User: My target is a Myxococcia protein annotated as containing a cyanophage baseplate Pam3 plug gp18 domain, and the sequence may be just one domain of it. The binder is a 73-residue minibinder.

Target: MIFTVPCTPDGASRWTQTSALDGVNFVLTFDWNQRMGRWMLSLADSRGGAIRSGMILNVDVPLLRGVVDSRRPRGELVVMDASGAGDLDPGFSDLGSRFLLLYLDAAELGR

Starting binder: GLIAFLRRMAESDAPIVRYHGSILLEEAEEIAARKGLSDEEYLEALRRIAESYSDEYDRRMLRRLLSYWEIFQ

Predicted starting complex, target first:
């Protein structure tokens, strides 16, 4: 299944939230980098132990590819441009609206 | 496989993904009645169908969701 990870910054340039991914809690920190004009995502386990820090939120990028930490979520995180255009990455005001953070759960399929 | 991926889209809690994913799943199931197509052949057929929709936003979203199959392979 594909789930939306809620992103409700309420005007903040940095916030932390707990999100359940495949039934396991993870700590997500979002940080706006003013110089780059990009959102950064850092991922930690439920006890705050860092798994991967400073992932730039670009559209259509499998953010967890290459993360070898065994604590990582078993699925994948990706940002989708809900306008369909795909020509921009998330801005300060439109993460969670035009740009959705999606979690693709781990699924066993008949390959 | 591709059809199972489309089913995950059709079950999404994101309304835009669910709506357009359901279109792709329905079209794929109609093609499946012909049997014997590979995932690549389904993908090519679905691309042509996606471009036949009259609404530009629908064309964009159908195309984008199909591209996710390739990104996540």
């Amino acid at each position: 299944m594909i789930f939306t990870v809620p992103c409700t910054p309420d005007g903040a340039s940095r916030w932390t939230q707990t999100s359940a991914l495949d039934g396991v809690n993870f700590v997500l920190t979002f940080d706006w980098n003013q110089r780059m004009g990009r959102w950064m995502l850092s991922l930690a386990d439920s006890r705050g132990g860092a798994i991967r820090s400073g992932m730039i939120l670009n559209v259509d990028v499998p953010l967890l590819r290459g993360v070898v930490d065994s604590r990582r979520p078993r699925g994948e995180l990706v940002v989708m441009d809900a306008s369909g255009a795909g020509d921009l990455d998330p801005g300060f005001s439109d993460l969670g609206s035009r740009f959705l953070l999606l979690y693709l759960d781990a699924a066993e399929l008949g390959r | 496989g591709l059809i199972a991926f489309l089913r995950r889209m059709a079950e999404s809690d994101a309304p835009i993904v669910r709506y357009h994913g359901s279109i792709l799943l329905e079209e794929a199931e109609e093609i499946a009645a012909r049997k014997g197509l590979s995932d690549e052949e389904y993908l090519e057929a679905l691309r042509r169908i996606a471009e036949s929709y009259s609404d530009e936003y629908d064309r964009r979203m159908l195309r984008r969701l199909l591209s996710y199959w390739e990104i996540f392979q």

What is the site like?

Expert: It spans the target's N-terminal residues, strands bearing Val78, Met80 and Leu104, loops around Asp60 and Ala82, and a helix near the C-terminus. All structures and binding effects here come from computation, not measurement. Each variant is compared with the baseline, the best design so far.

User: The binder swaps are Arg60 to Gln, Arg64 to His and Gln73 to Leu. On the target, Arg60 touches Gly84, Gln73 grazes Arg65, and Arg64 salt-bridges Asp60 and hydrogen-bonds to the Gly84 and Ala85 backbone. I'm worried these might wreck binding. Should I be?

Expert: Yes, binding is predicted to worsen. No reliable pose emerges, so the responsible swap is unclear.

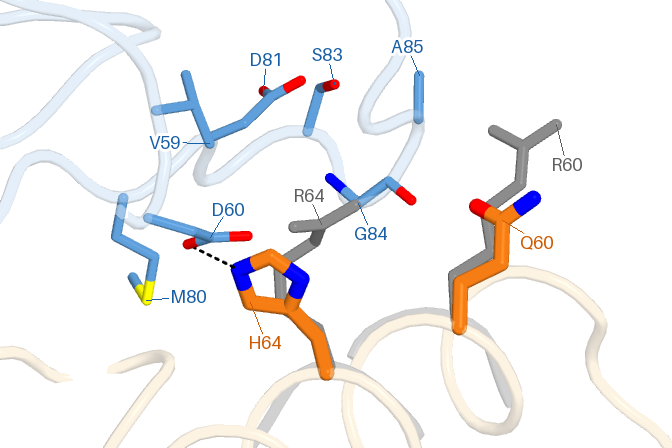
Arg64 to His and Arg60 to Gln near target Asp60, Gly84 and Ala85, with old side chains gray, new ones orange and target residues blue. Dashes in these pictures mark polar contacts in a single prediction; the discussion ignores those that don't recur across predictions.

User: Comment on Met9 to Phe, Glu11 to Leu and Val17 to Arg. Met9 rests on the target's Ile2, Glu11 brushes its Met1, and Val17 meets its Met80.

Expert: They strongly disfavour predicted binding, and the placement becomes uncertain. A charge against greasy Met80 could be costly, though no swap is isolated.

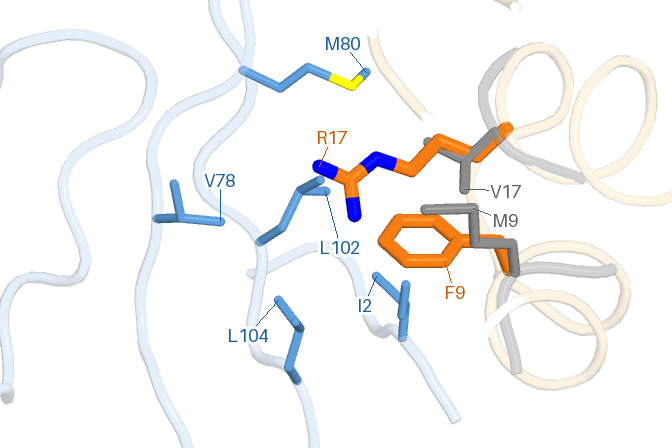
Val17 to Arg and Met9 to Phe, overlaid on the baseline pose near target Ile2 and Met80.

User: Do Tyr57 to Leu, Tyr68 to Met and Phe72 to Trp gain affinity? Tyr57 hydrogen-bonds to the target's Ala82 backbone, and Tyr68 to its Asp60 while covering Val78 and Met80. Phe72 sits among target Pro62, Glu76, Val78 and Leu104.

Expert: No, predicted affinity falls sharply, with no dependable pose. Both tyrosine hydroxyls disappear and tryptophan needs more room, so several causes are plausible.

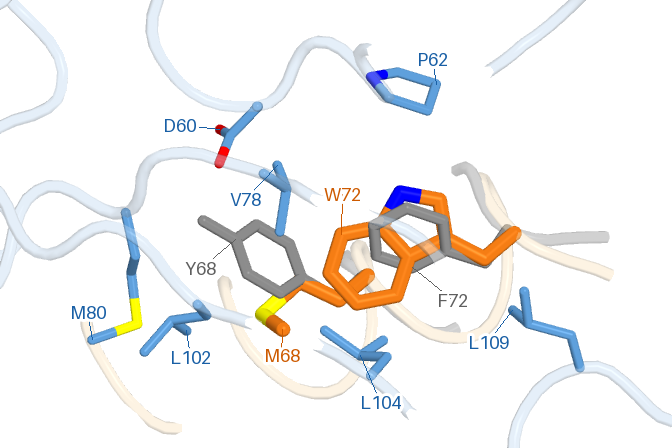
Phe72 to Trp and Tyr68 to Met near target Asp60, Pro62 and Val78.

User: Should I worry about Asp13 to Thr with Tyr57 to Gln? Loop residue Asp13 touches the target's Phe3 and hydrogen-bonds to its Thr4, while Tyr57 lies by its Ala82 and Ser83.

Expert: Yes, modelled binding weakens and the pose is unresolved. Either swap might disturb hydrogen bonds at its end of the site.

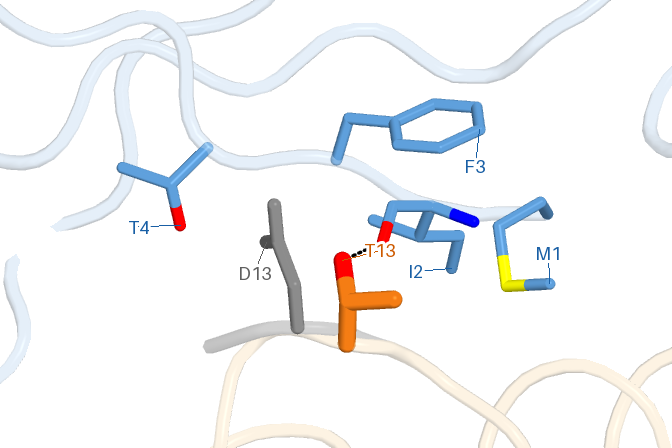
Asp13 to Thr beside target Phe3 and Thr4.

User: Does Met61 to Thr favour or disfavour binding? Met61, in the fourth helix, lies against the target's Met80.

Expert: It disfavours binding in the prediction. Threonine only skims Met80 and Gly84, probably being too short to fill the space, and it suits helices less well.

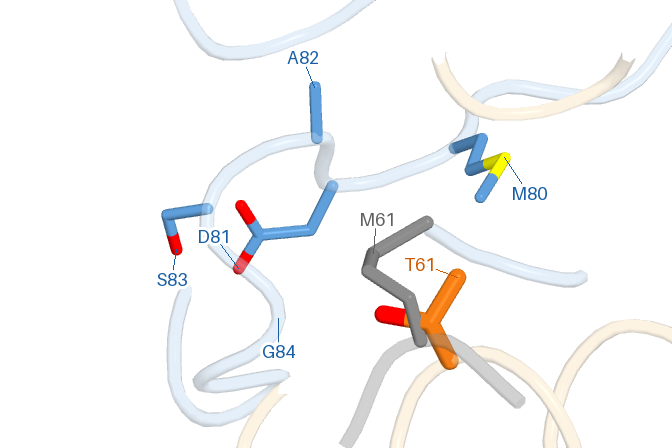
Met61 to Thr near target Met80 and Gly84.

User: Is Arg8 to Met with Arg64 to Leu a gain in affinity? Arg8 touches target Met1 and Ala107, and Arg64 has its bonds to Asp60 and the Gly84 loop.

Expert: Yes, predicted affinity improves, and both enter the baseline. Met8 reaches target Met1, Ile2, Leu104 and Glu108, and Leu64 settles on Met80, though the binder's Met9 loses Ile2. Nonpolar burial seems to outweigh the lost salt bridge, but neither swap can take sole credit.

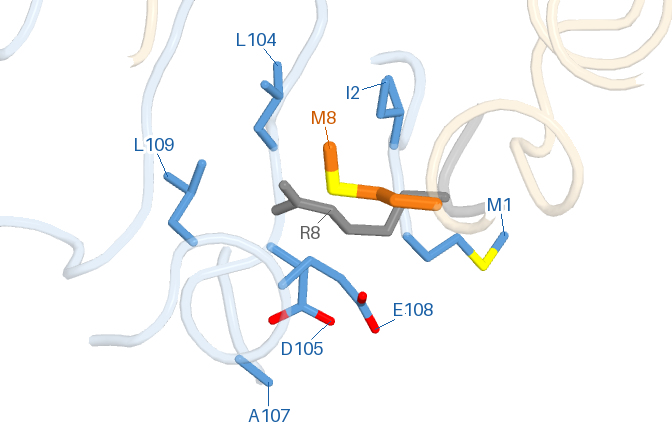
Arg8 to Met among target Met1, Ile2, Leu104 and Glu108.

User: Might Ala4 to Gly hurt binding? Ala4, in the first helix, only grazes the target's Glu108.

Expert: No, it should enhance predicted binding, so it stays. Gly4 is just as peripheral, but the binder's Met9 regains target Ile2. The helix may settle differently, though the contacts explain little.

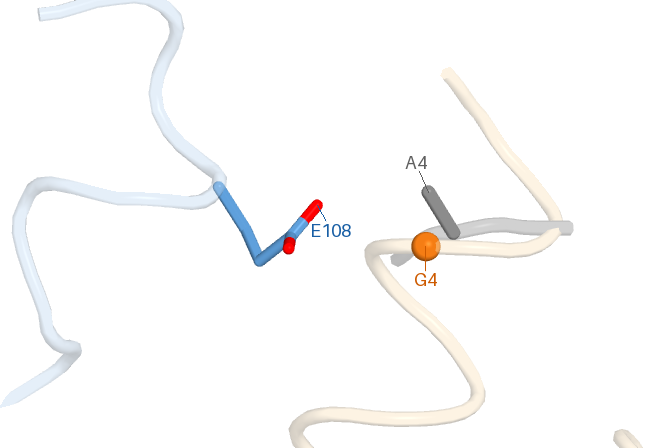
Ala4 to Gly beside target Glu108.

User: Comment on Gly4 to Glu, at that same glancing contact with target Glu108.

Expert: It disfavours modelled binding, although the binder's Phe72 gains target Leu109. Glu4 remains near Glu108, so like charges may repel.

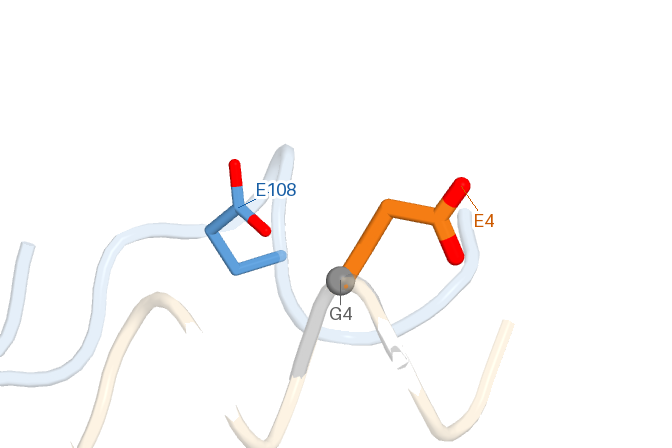
Gly4 to Glu beside target Glu108.

User: Do Ser12 to Asp, Leu64 to Asp and Leu65 to Asp raise affinity? Ser12 touches the target's Ile2 and hydrogen-bonds to its backbone. Leu64 covers its Met80, which Leu65 brushes.

Expert: No, computed affinity drops greatly and no pose is trustworthy. Carboxylates are expensive to bury, and these would all face largely nonpolar surface.

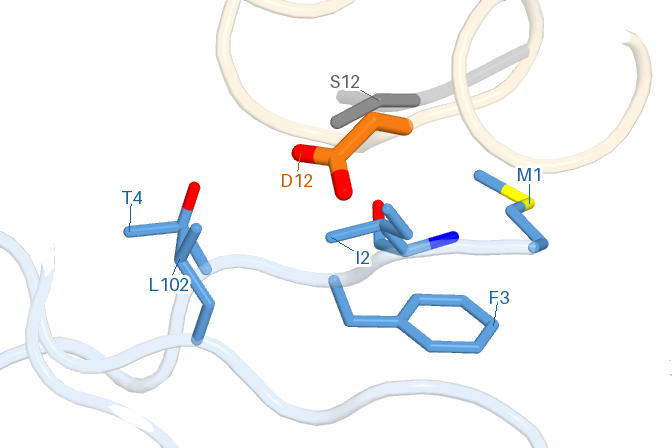
Ser12 to Asp, overlaid on the baseline pose near target Ile2 and Thr4.

User: I'm uneasy about Ser12 to Pro, Asp13 to Gly and Ala14 to Lys. Ser12 and Asp13 hydrogen-bond along target Ile2 to Thr4, and Ala14 skims Thr4 and Leu102. Should I be?

Expert: Yes, binding is predicted to be much worse, with no settled pose. The swaps remove the loop's hydrogen-bonding side chains and probably reshape its backbone.

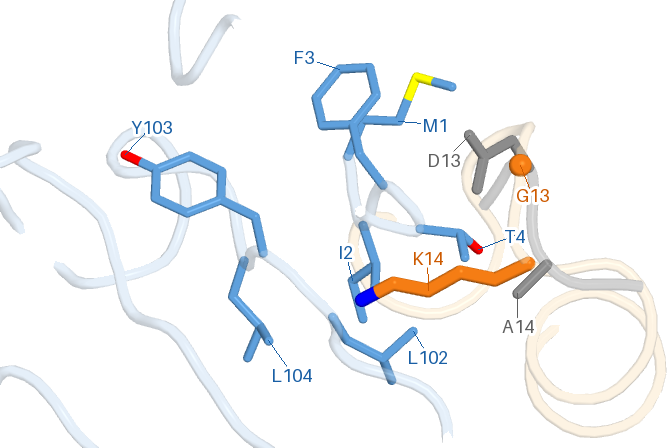
Asp13 to Gly and Ala14 to Lys, overlaid on the baseline pose near target Thr4 and Leu102.

User: Does Tyr57 to His favour binding? The tyrosine hydrogen-bonds to the target's Ala82 backbone and touches Ser83.

Expert: It favours predicted binding and joins the baseline. His57 preserves both interactions, while the binder's Arg60 gains target Ala85 and its Met61 gains Ala82. The smaller ring may let the helix sit closer to this loop.

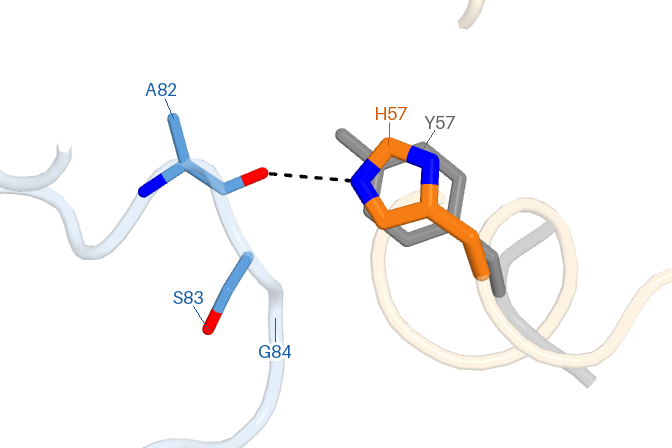
Tyr57 to His beside target Ala82 and Ser83.

User: Is Ser67 to Arg a gain-of-affinity swap? Ser67 has no lasting contact with the target.

Expert: No, predicted affinity is about unchanged, so the baseline stands. Arg67 salt-bridges target Asp60 and the binder's Tyr68 bonds to the Val79 backbone, but Met9 loses target Ile2 and Met61 loses Met80. Gains and losses may cancel.

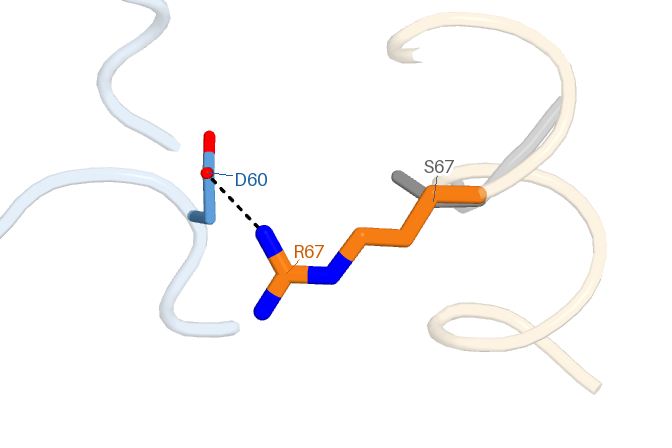
Ser67 to Arg beside target Asp60.

User: Should Met8 to Phe concern me? Met8 lies against target Met1, Ile2 and Glu108.

Expert: Yes, binding is expected to worsen. Phe8 retains only Glu108, suggesting that a rigid ring cannot follow this surface as flexible methionine does.

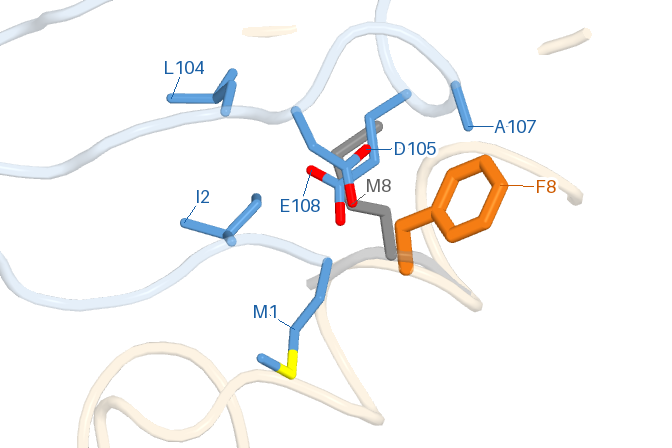
Met8 to Phe near target Met1, Ile2 and Glu108.

User: Comment on Phe5 to Asn, Tyr68 to Lys and Phe72 to Leu. Phe5 covers target Leu104, Tyr68 spans Asp60, Val78 and Met80, and Phe72 fits between Pro62, Val78 and Leu104.

Expert: They heavily disfavour computed binding, leaving the pose in doubt. Removing these rings together probably strips away much of the hydrophobic interface.

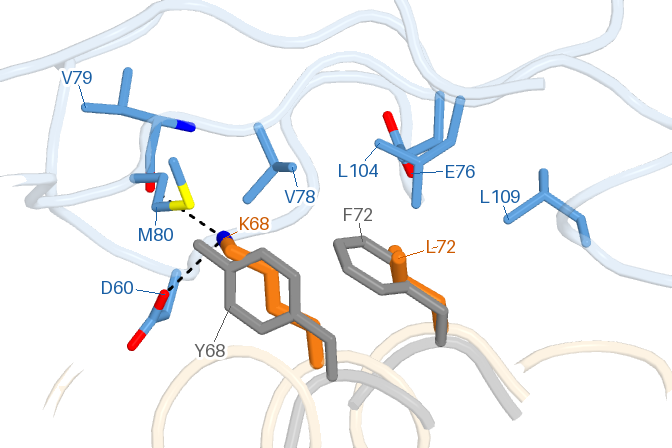
Phe72 to Leu and Tyr68 to Lys near target Asp60, Val78 and Leu104.

User: Do Phe5 to Ala and Asp13 to Glu increase affinity? Phe5 meets target Leu104, and Asp13 hydrogen-bonds to Ile2 and Thr4.

Expert: No, predicted affinity is far lower, without a credible pose. Alanine may leave Leu104 uncovered, and glutamate may overshoot Thr4. Their shares cannot be separated.

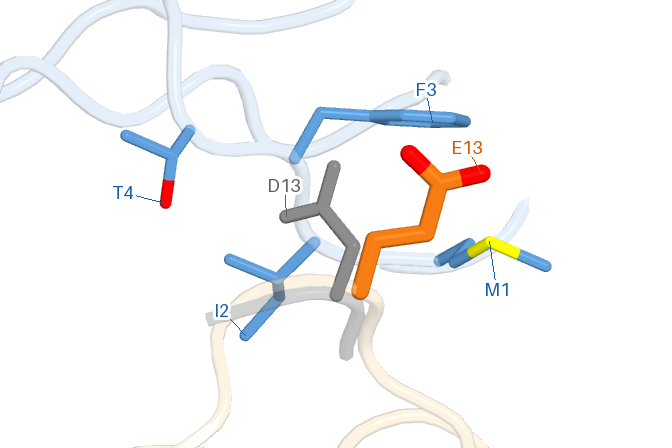
Asp13 to Glu beside target Ile2 and Thr4.

User: Could Leu65 to Met damage binding? Leu65 makes only light contact with the target's Met80.

Expert: Yes, modelled binding is weaker. Met65 touches Met80 just as lightly, so the contacts don't explain the loss.

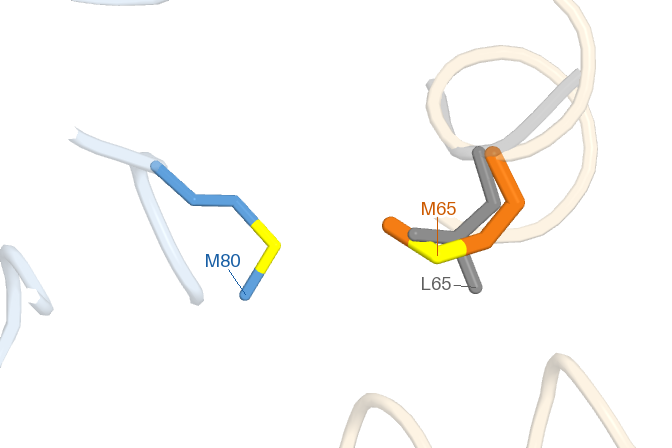
Leu65 to Met beside target Met80.

User: Do Ile16 to Val, Tyr19 to Arg and Ser67 to Arg favour binding? Ile16 rests on target Ala82, and the other two have no persistent target partner.

Expert: They favour predicted binding, and all are carried forward. Val16 just brushes target Ala82 and Leu100, and Arg19 has no steady partner. Arg67 again pairs with Asp60, while the binder's Tyr68 gains the Val79 backbone and Met61 loses Met80. Since Arg67 alone is neutral, the gain presumably involves the second-helix swaps, though the contacts don't show how.

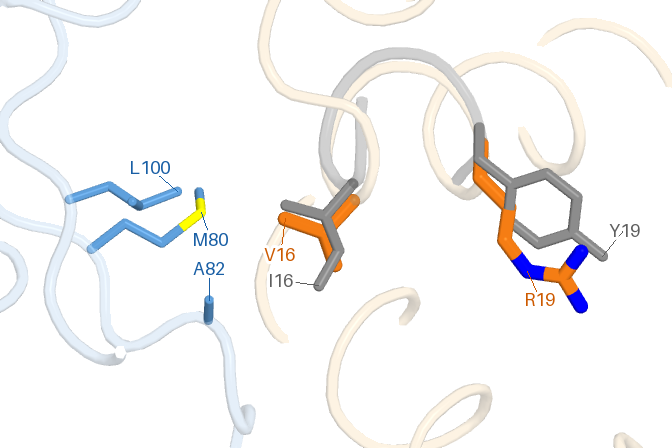
Ile16 to Val and Tyr19 to Arg, with target Met80, Ala82 and Leu100.

User: Is Asp13 to Phe a gain-of-affinity swap? Asp13 pairs backbones with target Ile2, touches Phe3 and hydrogen-bonds to Thr4.

Expert: No, it reduces predicted affinity. Phe13 keeps the backbone pairing and touches Met1 and Phe3, but the Thr4 bonds vanish. The binder's Phe5 also loses target Leu104, and Ser12 no longer nestles against Ile2. Aspartate's hydrogen bonds seem worth more than added nonpolar bulk.

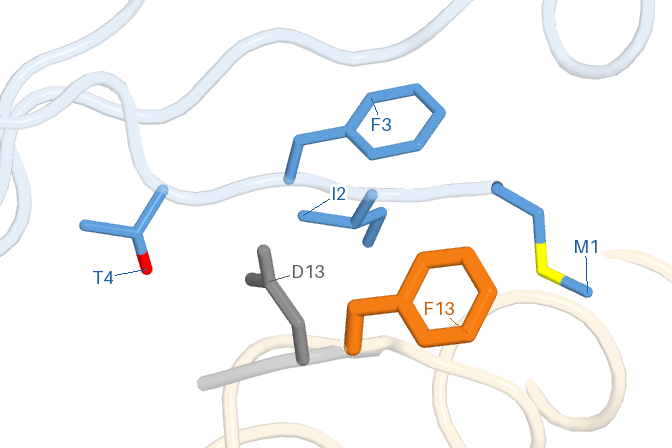
Asp13 to Phe near target Met1, Phe3 and Thr4.

User: I'm worried about Ser12 to Asn, since serine fits against target Ile2 and bonds to its backbone. Should I be?

Expert: Yes, binding is predicted to worsen greatly. Asn12 keeps that bond and adds another to Thr4, but loses the snug contact with Ile2. The binder's Phe5 leaves target Leu104 and Asp13 leaves Phe3, so the larger side chain probably shifts the loop.

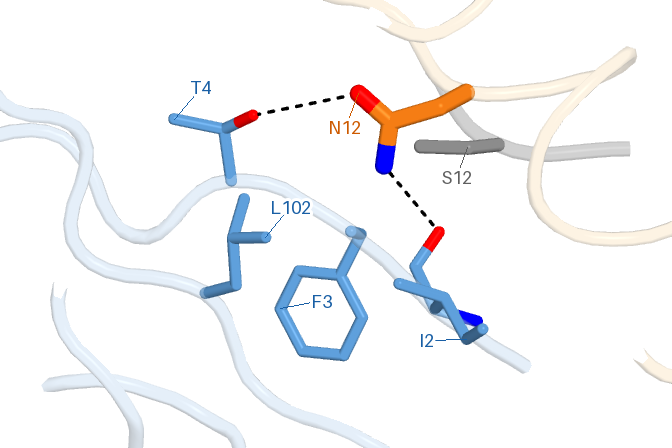
Ser12 to Asn beside target Ile2 and Thr4.

User: Which design is best overall, and what does this target want?

Expert: The best carries Ala4 to Gly, Arg8 to Met, Ile16 to Val, Tyr19 to Arg, Tyr57 to His, Arg64 to Leu and Ser67 to Arg. It is predicted to bind far better than the start, with a confidently modelled interface.

Final binder: GLIGFLRMMAESDAPVVRRHGSILLEEAEEIAARKGLSDEEYLEALRRIAESYSDEHDRRMLRLLLRYWEIFQ

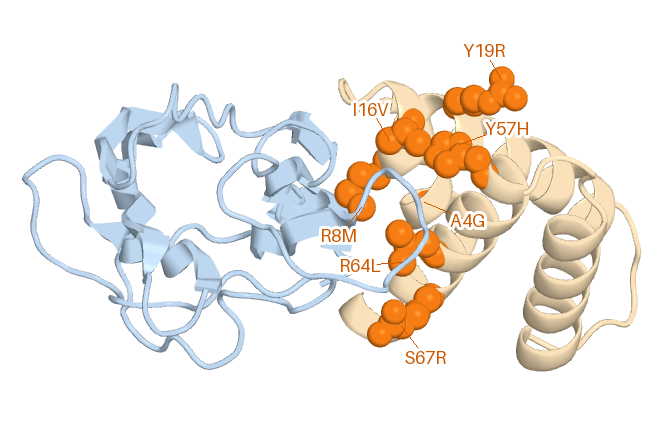
The final complex, with the target pale blue, the binder pale orange and side chains that differ from the start as orange spheres.

The predictions favour nonpolar cover for the target's Ile2, Val78, Met80 and Leu104. The binder supplies flexible methionines at 8 and 9, aliphatic Val17 and Leu64, and aromatic Phe5, Tyr68 and Phe72, although those rings are only ever changed alongside other swaps.

Around that core, they favour compact hydrogen-bonding residues: the binder's Ser12 and Asp13 along target Ile2 to Thr4, and His57 at the Ala82 backbone. Target Asp60 accepts the binder's Tyr68 and Arg67, though the salt bridge alone brings no predicted gain.

They also favour glycine at binder position 4, methionine at 61 and leucine at 65. They argue against an acid near target Glu108, a ring at binder position 8, extra bulk at 12 or 13, and probably any charge pressed onto target Met80.